Designing a minibinder against an Aeromonas DUF2384 protein

A protein surface that mixes hydrophobic side chains, arginines and open loops poses a problem of matching. A binder must cover the nonpolar groups while compensating any charged or backbone groups that it deprives of water. The target here, a DUF2384 domain-containing protein from Aeromonas, presents such a surface to a 91-residue minibinder. Every structure and binding outcome described comes from computation rather than measurement.

Target sequence: MGEKLPFRVATREELLARGYVLSLAELNLPASPELDQIISVLQAQRGPVAMAIWFQSANGWLGSARPVDVVRRISPGEMSDVLHAARREVARIEHG

Starting binder: SEVLDVIVRYRDPDRPDGRPLIQLFSVEIEHPSPGRPVTYTITPSGRPPVTVTAPRLLTRAELEAVVERELRRGRPHPERVAVDIIIIFQN

In the starting model, binder Leu4 lies against target Leu5 and Phe7, binder Ile7 and Ile22 meet target Tyr20, and binder Leu24 covers target Ile53 and Trp54. Binder Phe89 rests among target Ala10, Leu15 and Val49. Each trial alters the best binder so far, called the template, and is judged against it.

Trial 1 combines p.Ser26Arg in strand 2 with p.Arg47Gly in a loop. For predicted binding, the pair is highly beneficial and gives a new template. Binder Ser26 only grazes target Arg46 and Arg92, whereas Arg26 hydrogen-bonds to the backbone of target Gln45 and lies along target Arg46 despite their like charges. Binder position 47 hardly meets target Trp61 in either form, but its neighbors gain hydrogen bonds to the target backbone, Ser45 with target Ala58 and Gly46 with target Trp61. Arginine's reach and glycine's flexibility may both contribute.

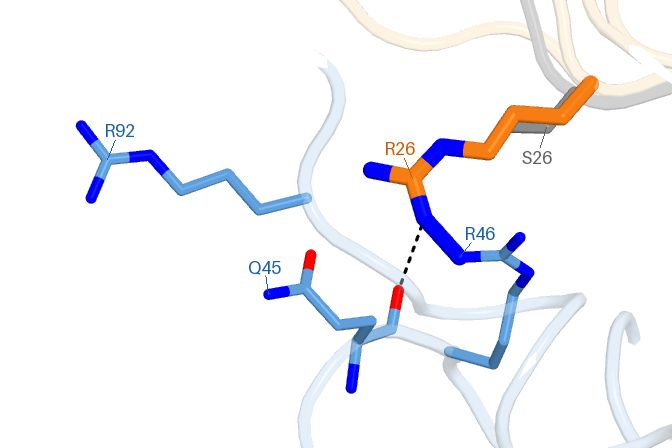
The change p.Ser26Arg, with the old side chain gray, the new one orange, and target Gln45, Arg46 and Arg92 blue. Only one of the repeated predictions is pictured each time, with dashes for its possible hydrogen bonds; only those that persist from model to model count as bonds in the text.

Trial 2 pairs p.Ile22Leu in strand 2 with p.Gly47Val. Modelled association is disfavored relative to the template. Binder residue 22 keeps its contact with target Tyr20 and its backbone bond to target Ala58, but shifts from target Ser57 to Gln56. Binder Val47 engages target Trp61 no more than glycine does. The loop's bonds to target Ala58 and Trp61 disappear, as does the contact of binder Leu4 with target Phe7. A branched valine may restrict the loop, although the leucine could share responsibility.

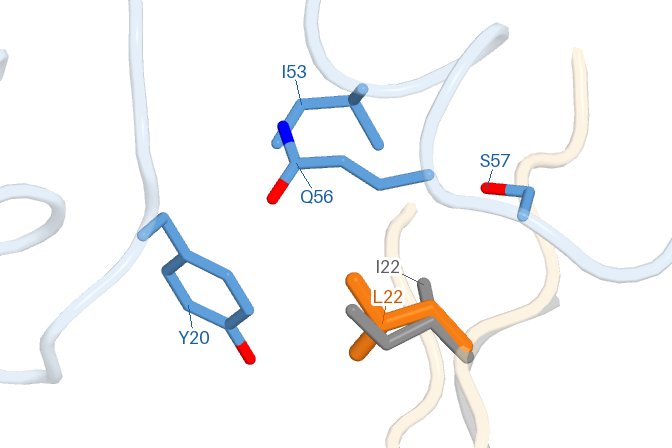
The change p.Ile22Leu beside target Tyr20, Ile53, Gln56 and Ser57.

Trial 3 introduces p.Gly47Met and, in helix 1, p.Arg60Ile. The pair is expected to be severely detrimental to binding. In the template, binder Gly47 skims target Trp61, while binder Arg60 leans on target Phe7 and hydrogen-bonds to the backbone of target Arg8. Isoleucine has no side-chain donor for that bond, but the variant cannot be placed reliably on the target, so the cause remains uncertain.

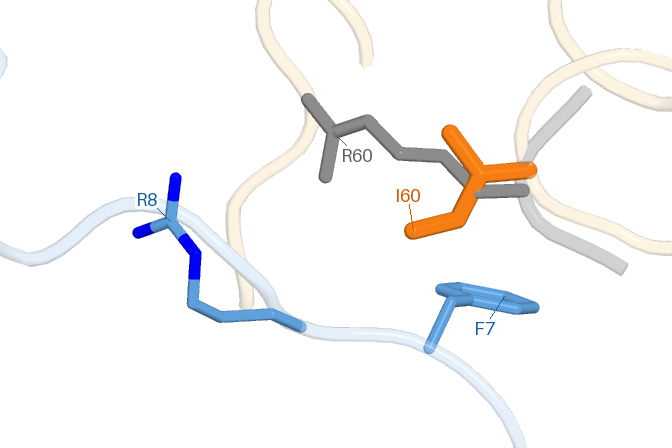
The change p.Arg60Ile with target Phe7 and Arg8.

Trial 4 makes p.Arg9Leu in strand 1 and p.Ile85Gln in strand 5. In summary, the prediction is a setback. Binder Arg9 donates a hydrogen bond to the backbone of target Arg18, and binder Ile85 rests against the same residue. After the changes, Leu9 only brushes target Tyr20 and Ser57, and Gln85 scarcely reaches target Arg18. Both changes thus loosen contact with one target residue, and the loop bonds to target Ala58 and Trp61 are lost as well.

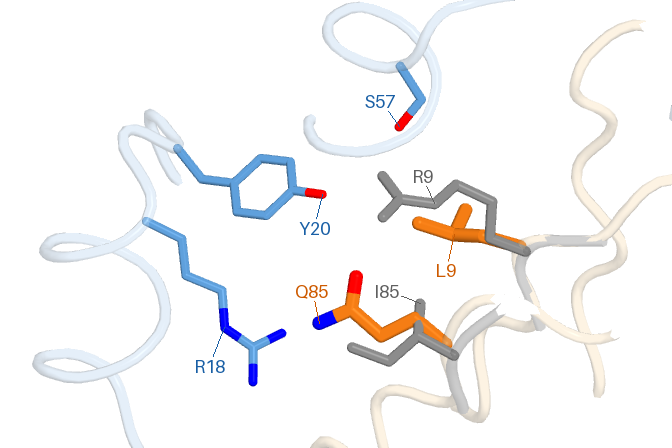
The changes p.Arg9Leu and p.Ile85Gln near target Arg18, Tyr20 and Ser57, with the old binder superimposed on the new pose.

Trial 5 joins p.Gly46Ser to p.Arg60Trp. For computed binding, the combination is very harmful. It replaces the binder glycine whose backbone bonds to target Trp61 and the binder arginine that engages target Phe7 and Arg8. No dependable model of the complex emerges. Serine might disturb the loop's shape, or tryptophan might be too bulky, but neither idea can be checked against new contacts.

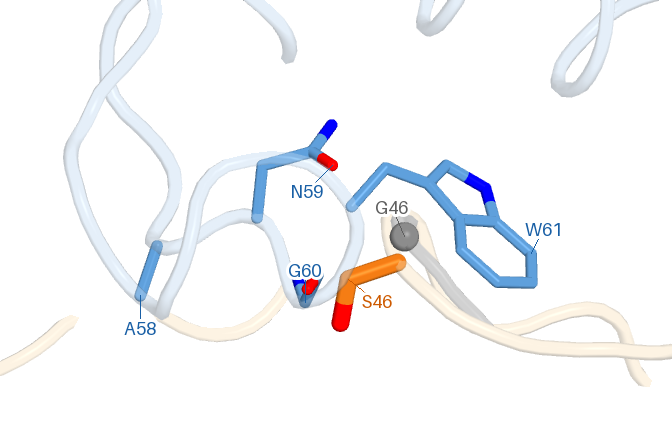
The change p.Gly46Ser near target Ala58, Asn59, Gly60 and Trp61, with the variant superimposed on the earlier pose.

Trial 6 tests p.Leu24Met in strand 2 with p.Gly46Leu. Predicted association is strongly disfavored relative to the template. Binder Met24 retains target Trp54 but exchanges target Ile53 for Ala50 and Glu89. Binder Leu46 presses against target Trp61 without glycine's backbone hydrogen bond, and binder Ser45 releases target Ala58. Added nonpolar contact seems a poor substitute for these bonds, though the methionine may also carry a cost.

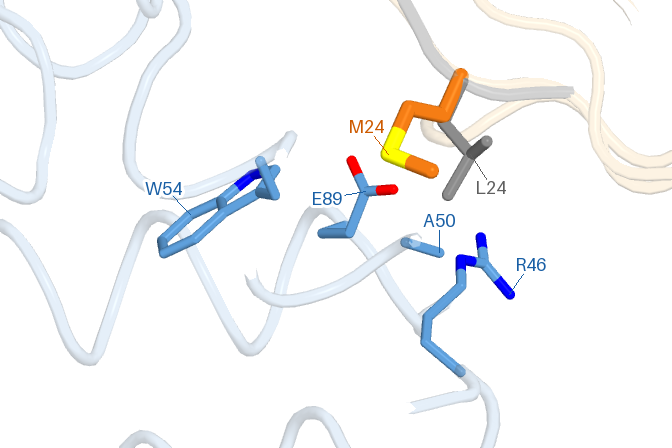
The change p.Leu24Met among target Arg46, Ala50, Trp54 and Glu89, with the old binder superimposed on the new pose.

Trial 7 combines p.Arg9Met with p.Ile29Met in strand 2. The pair is expected to be highly detrimental to binding. Binder residue 9 trades its hydrogen bond to target Arg18 for packing against target Tyr20, and residue 29 loses a marginal contact with target Leu5. Binder His31 leaves target Glu3, while the loop containing binder Ser45 gives up its bonds to target Ala58 and Trp61 and bonds to target Glu89. The loss of backbone recognition may again matter.

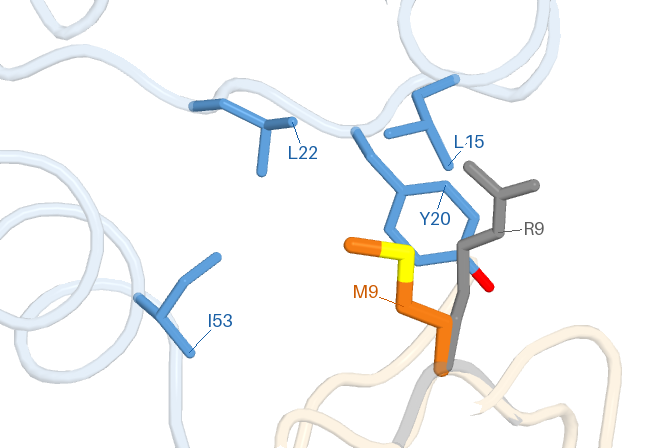
The change p.Arg9Met near target Leu15, Tyr20, Leu22 and Ile53, with the old binder superimposed on the new pose.

Trial 8 makes p.Leu58Ile in a loop and p.Phe89Leu in strand 5. The computed result is a large setback. Binder residue 58 stays at the fringe of target Pro6 and Phe7. Binder Phe89 spans target Leu15 and Val49, but leucine reaches only the first, suggesting that it underfills this hydrophobic patch. Binder Ser45 also switches from target Ala58 to Glu89, and neither change is tested alone.

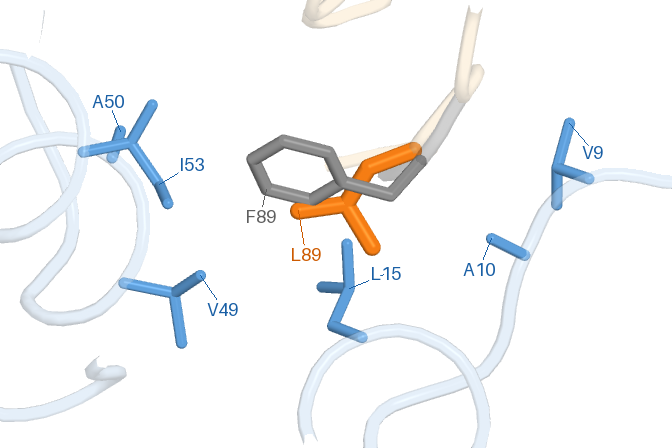
The change p.Phe89Leu among target Val9, Ala10, Leu15, Val49, Ala50 and Ile53.

Trial 9 pairs p.Leu57Gly in a loop with p.Ile88Val in strand 5. For modelled binding, the effect is very harmful. Binder Leu57 lies against target Glu3 and Pro6, whereas glycine makes no lasting contact. Binder Val88 preserves the backbone bond to target Ala10 but loses isoleucine's contact with target Phe7. Both shortenings remove packing from the target's N-terminal segment, a plausible source of the penalty. Binder His31 and the Ser45 loop also shift their contacts as in trial 7.

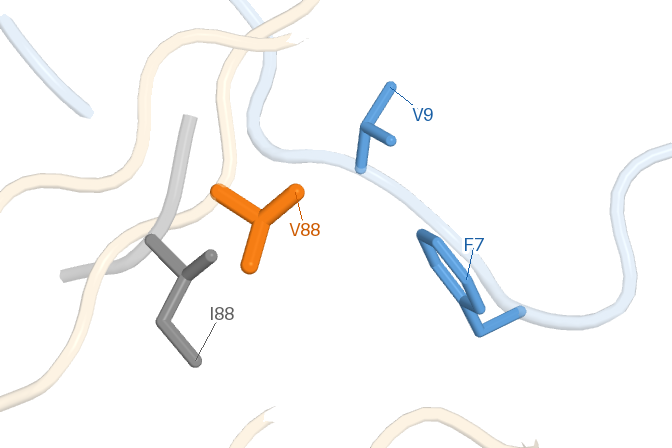
The change p.Ile88Val beside target Phe7 and Val9.

Trial 10 introduces two loop changes, p.His31Arg and p.Gln90Glu. Predicted association is disfavored relative to the template. Binder Arg31 keeps histidine's contact with target Glu3 and adds a hydrogen bond to its backbone, while binder Glu90 sits more firmly against target Val9 than glutamine does. These local gains do not explain the result, though the loss of the bond between binder Ser45 and target Ala58 may contribute.

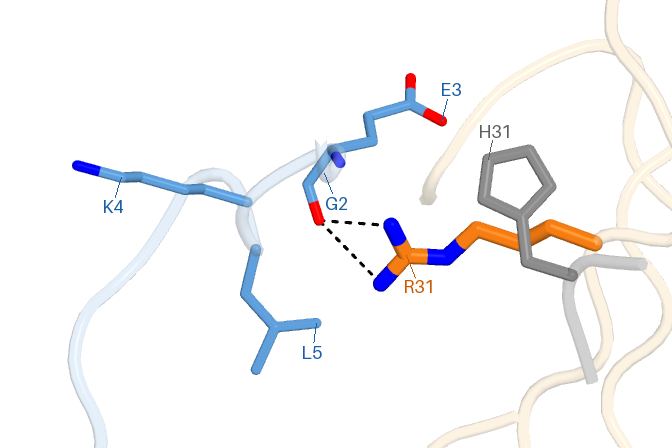
The change p.His31Arg with target Gly2, Glu3, Lys4 and Leu5.

Trial 11 makes p.Asn91Asp at the binder's C terminus. It is expected to benefit binding, and the variant becomes the template. Asparagine simply rests against target Gly47. Aspartate contacts target Gly47, Pro48 and Val49 and hydrogen-bonds to the backbone of target Gly47, Val49 and Ala50. A target helix begins here, and the first turn of a helix offers unpaired amide NH groups and a partial positive charge. The carboxylate probably caps this turn better than a neutral amide can.

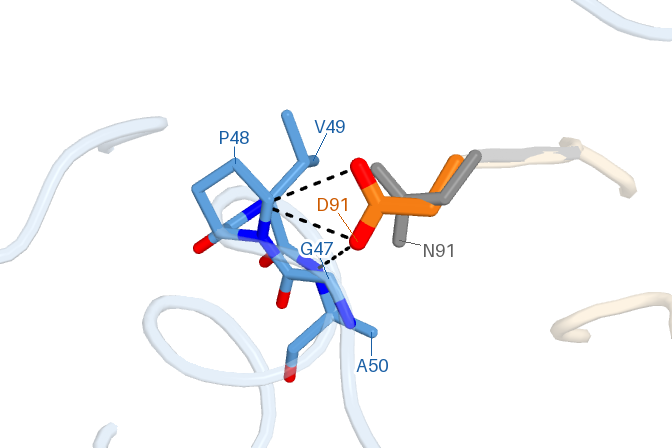
The change p.Asn91Asp beside target Gly47, Pro48, Val49 and Ala50.

Trial 12 tests p.Phe89Trp alone. The prediction amounts to a major setback. Phenylalanine nestles among target Leu15, Val49 and Ala50, but tryptophan leaves them for target Val9. Binder Ile85 and Ile87 lose target Arg18, which now meets binder Asp84 and Ile86, and binder Ser45 loses target Ala58. The larger ring apparently fails to fit and displaces strand 5. Together with trial 8, this suggests a site sized for phenylalanine.

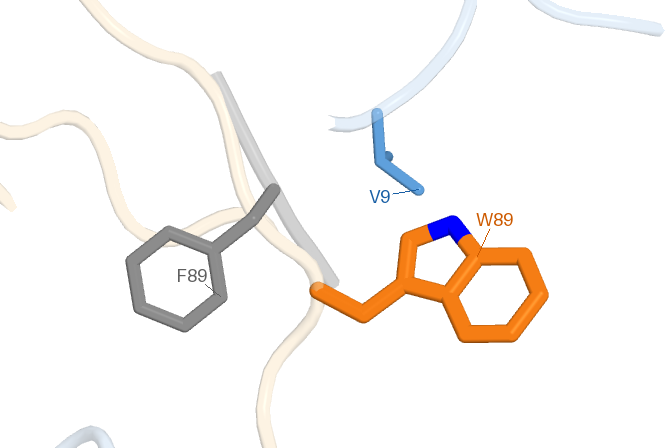
The change p.Phe89Trp near target Val9, with the old binder superimposed on the new pose.

Trial 13 combines p.Glu2Tyr in strand 1 with p.Pro49Asp in a loop. For predicted binding, the pair is inconsequential, and the template stands. Binder Glu2 touches target Leu5, while tyrosine covers target Lys4 and Leu5 and bonds to the backbone of target Glu3 and Leu5. Binder Asp49 reaches target Ile93, where proline has no regular partner. Further contacts form with target Glu3 and Arg8, so a busier interface need not be a better one.

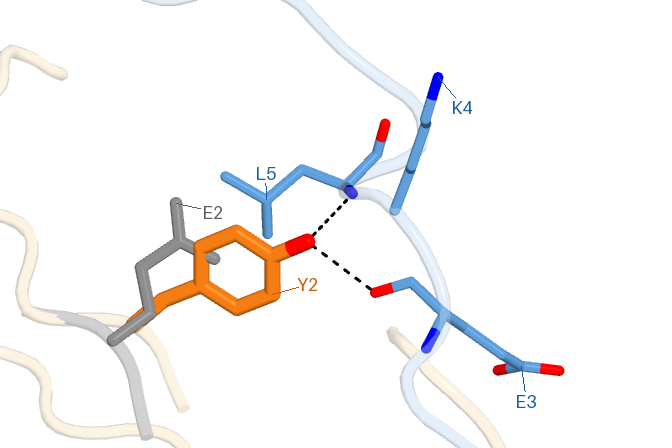
The change p.Glu2Tyr with target Glu3, Lys4 and Leu5.

Trial 14 makes p.Arg60Met. Modelled association is on par with the template, which is retained. In this template, binder Arg60 packs against target Phe7 without its earlier hydrogen bond, and methionine contacts both target Phe7 and Arg8. Binder Leu63 gains target Phe7 as binder Leu4 loses target Leu5. Position 60 may need a long, flexible chain more than a charge, which would also fit the paired trials containing isoleucine and tryptophan.

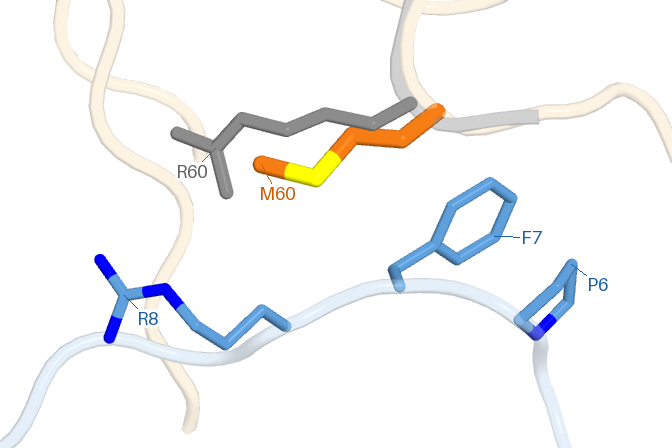
The change p.Arg60Met beside target Pro6, Phe7 and Arg8.

Trial 15 introduces the loop changes p.Ser1Asn and p.Pro32Val. They are expected to be neutral for binding and are not carried forward. Binder residue 1 has no persistent target contact in either form, and residue 32 loses only a glancing approach to target Met1. Both positions seem too peripheral for these changes to matter.

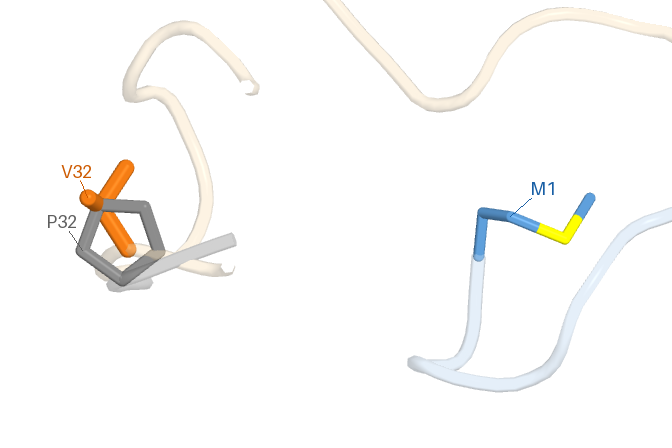
The change p.Pro32Val with target Met1.

Trial 16 tests p.Asp91Ala. The computed verdict is a large setback. Alanine keeps none of aspartate's packing or hydrogen bonds along target Gly47 to Ala50. Binder Gln90 and Leu57 also lose target Val9 and Glu3, respectively, and new contacts with target Arg8 and Leu15 evidently do not compensate. A methyl group cannot accept hydrogen bonds, so this single change supports the capping interpretation.

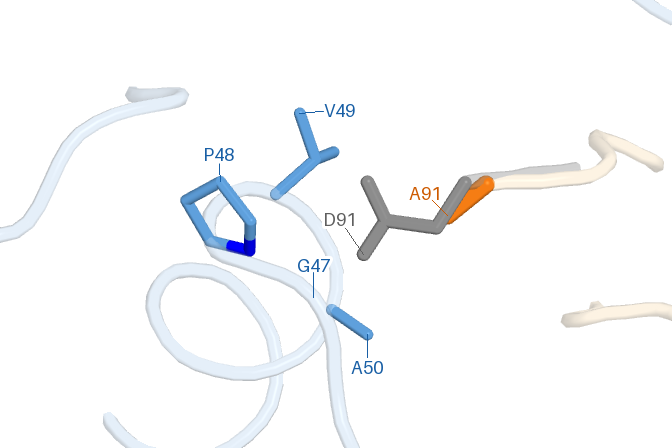
The change p.Asp91Ala beside target Gly47, Pro48, Val49 and Ala50.

Trial 17 pairs p.Asp5Asn in strand 1 with p.Ile85Glu. Predicted association is favored over the template, and both changes are kept. Binder residue 5 remains only marginally in touch with target Ala50. Binder Glu85 preserves isoleucine's packing against target Arg18 while adding a salt bridge to it and a hydrogen bond to target Tyr20. Elsewhere, binder Arg60 regains its bond to target Arg8, and binder Asp91 loses its bond to target Gly47. Charge pairing is the likeliest explanation, consistent with the faint contact of neutral glutamine in trial 4, although neither trial isolates position 85.

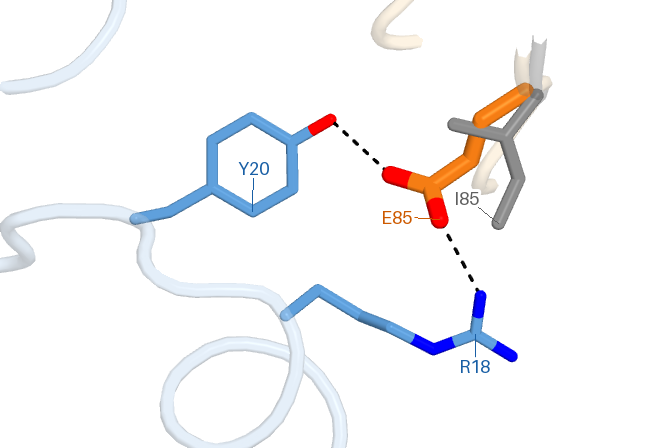
The change p.Ile85Glu with target Arg18 and Tyr20.

This variant is the best design overall and is predicted to bind far better than the start. It carries p.Asp5Asn, p.Ser26Arg, p.Arg47Gly, p.Ile85Glu and p.Asn91Asp.

Final binder: SEVLNVIVRYRDPDRPDGRPLIQLFRVEIEHPSPGRPVTYTITPSGGPPVTVTAPRLLTRAELEAVVERELRRGRPHPERVAVDEIIIFQD

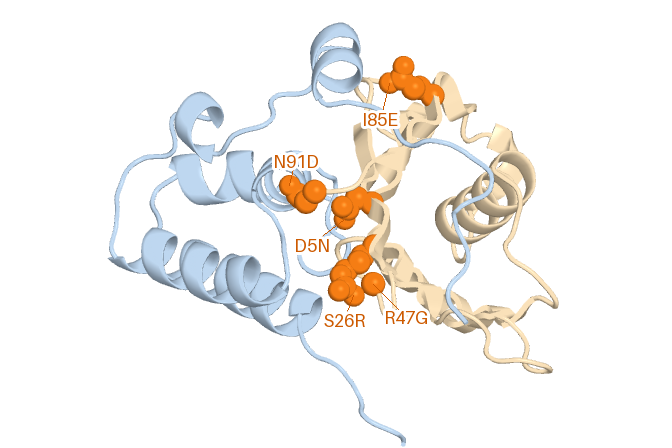
The whole final complex, with the target pale blue, the binder pale orange and the side chains that differ from the start as orange spheres.

The predictions favor a binder anchored through strand 5 and its C terminus. The clearest preferences are phenylalanine at binder position 89, against target Leu15, Val49 and Ala50, and aspartate at 91, at the start of a target helix. Paired changes support glutamate at binder position 85 and arginine at 9 around target Arg18, arginine at 26, and glycines at 46 and 47 in the loop that bonds to target Ala58 and Trp61. Binder Ile22, Leu24, Leu57 and Ile88 supply hydrophobic packing, while position 60 accepts arginine or methionine beside target Phe7. The models argue against resizing binder Phe89, removing the side-chain carboxylate at 91, trimming the packing at 57 and 88, or exchanging hydrogen bonds to the target's backbone for nonpolar bulk.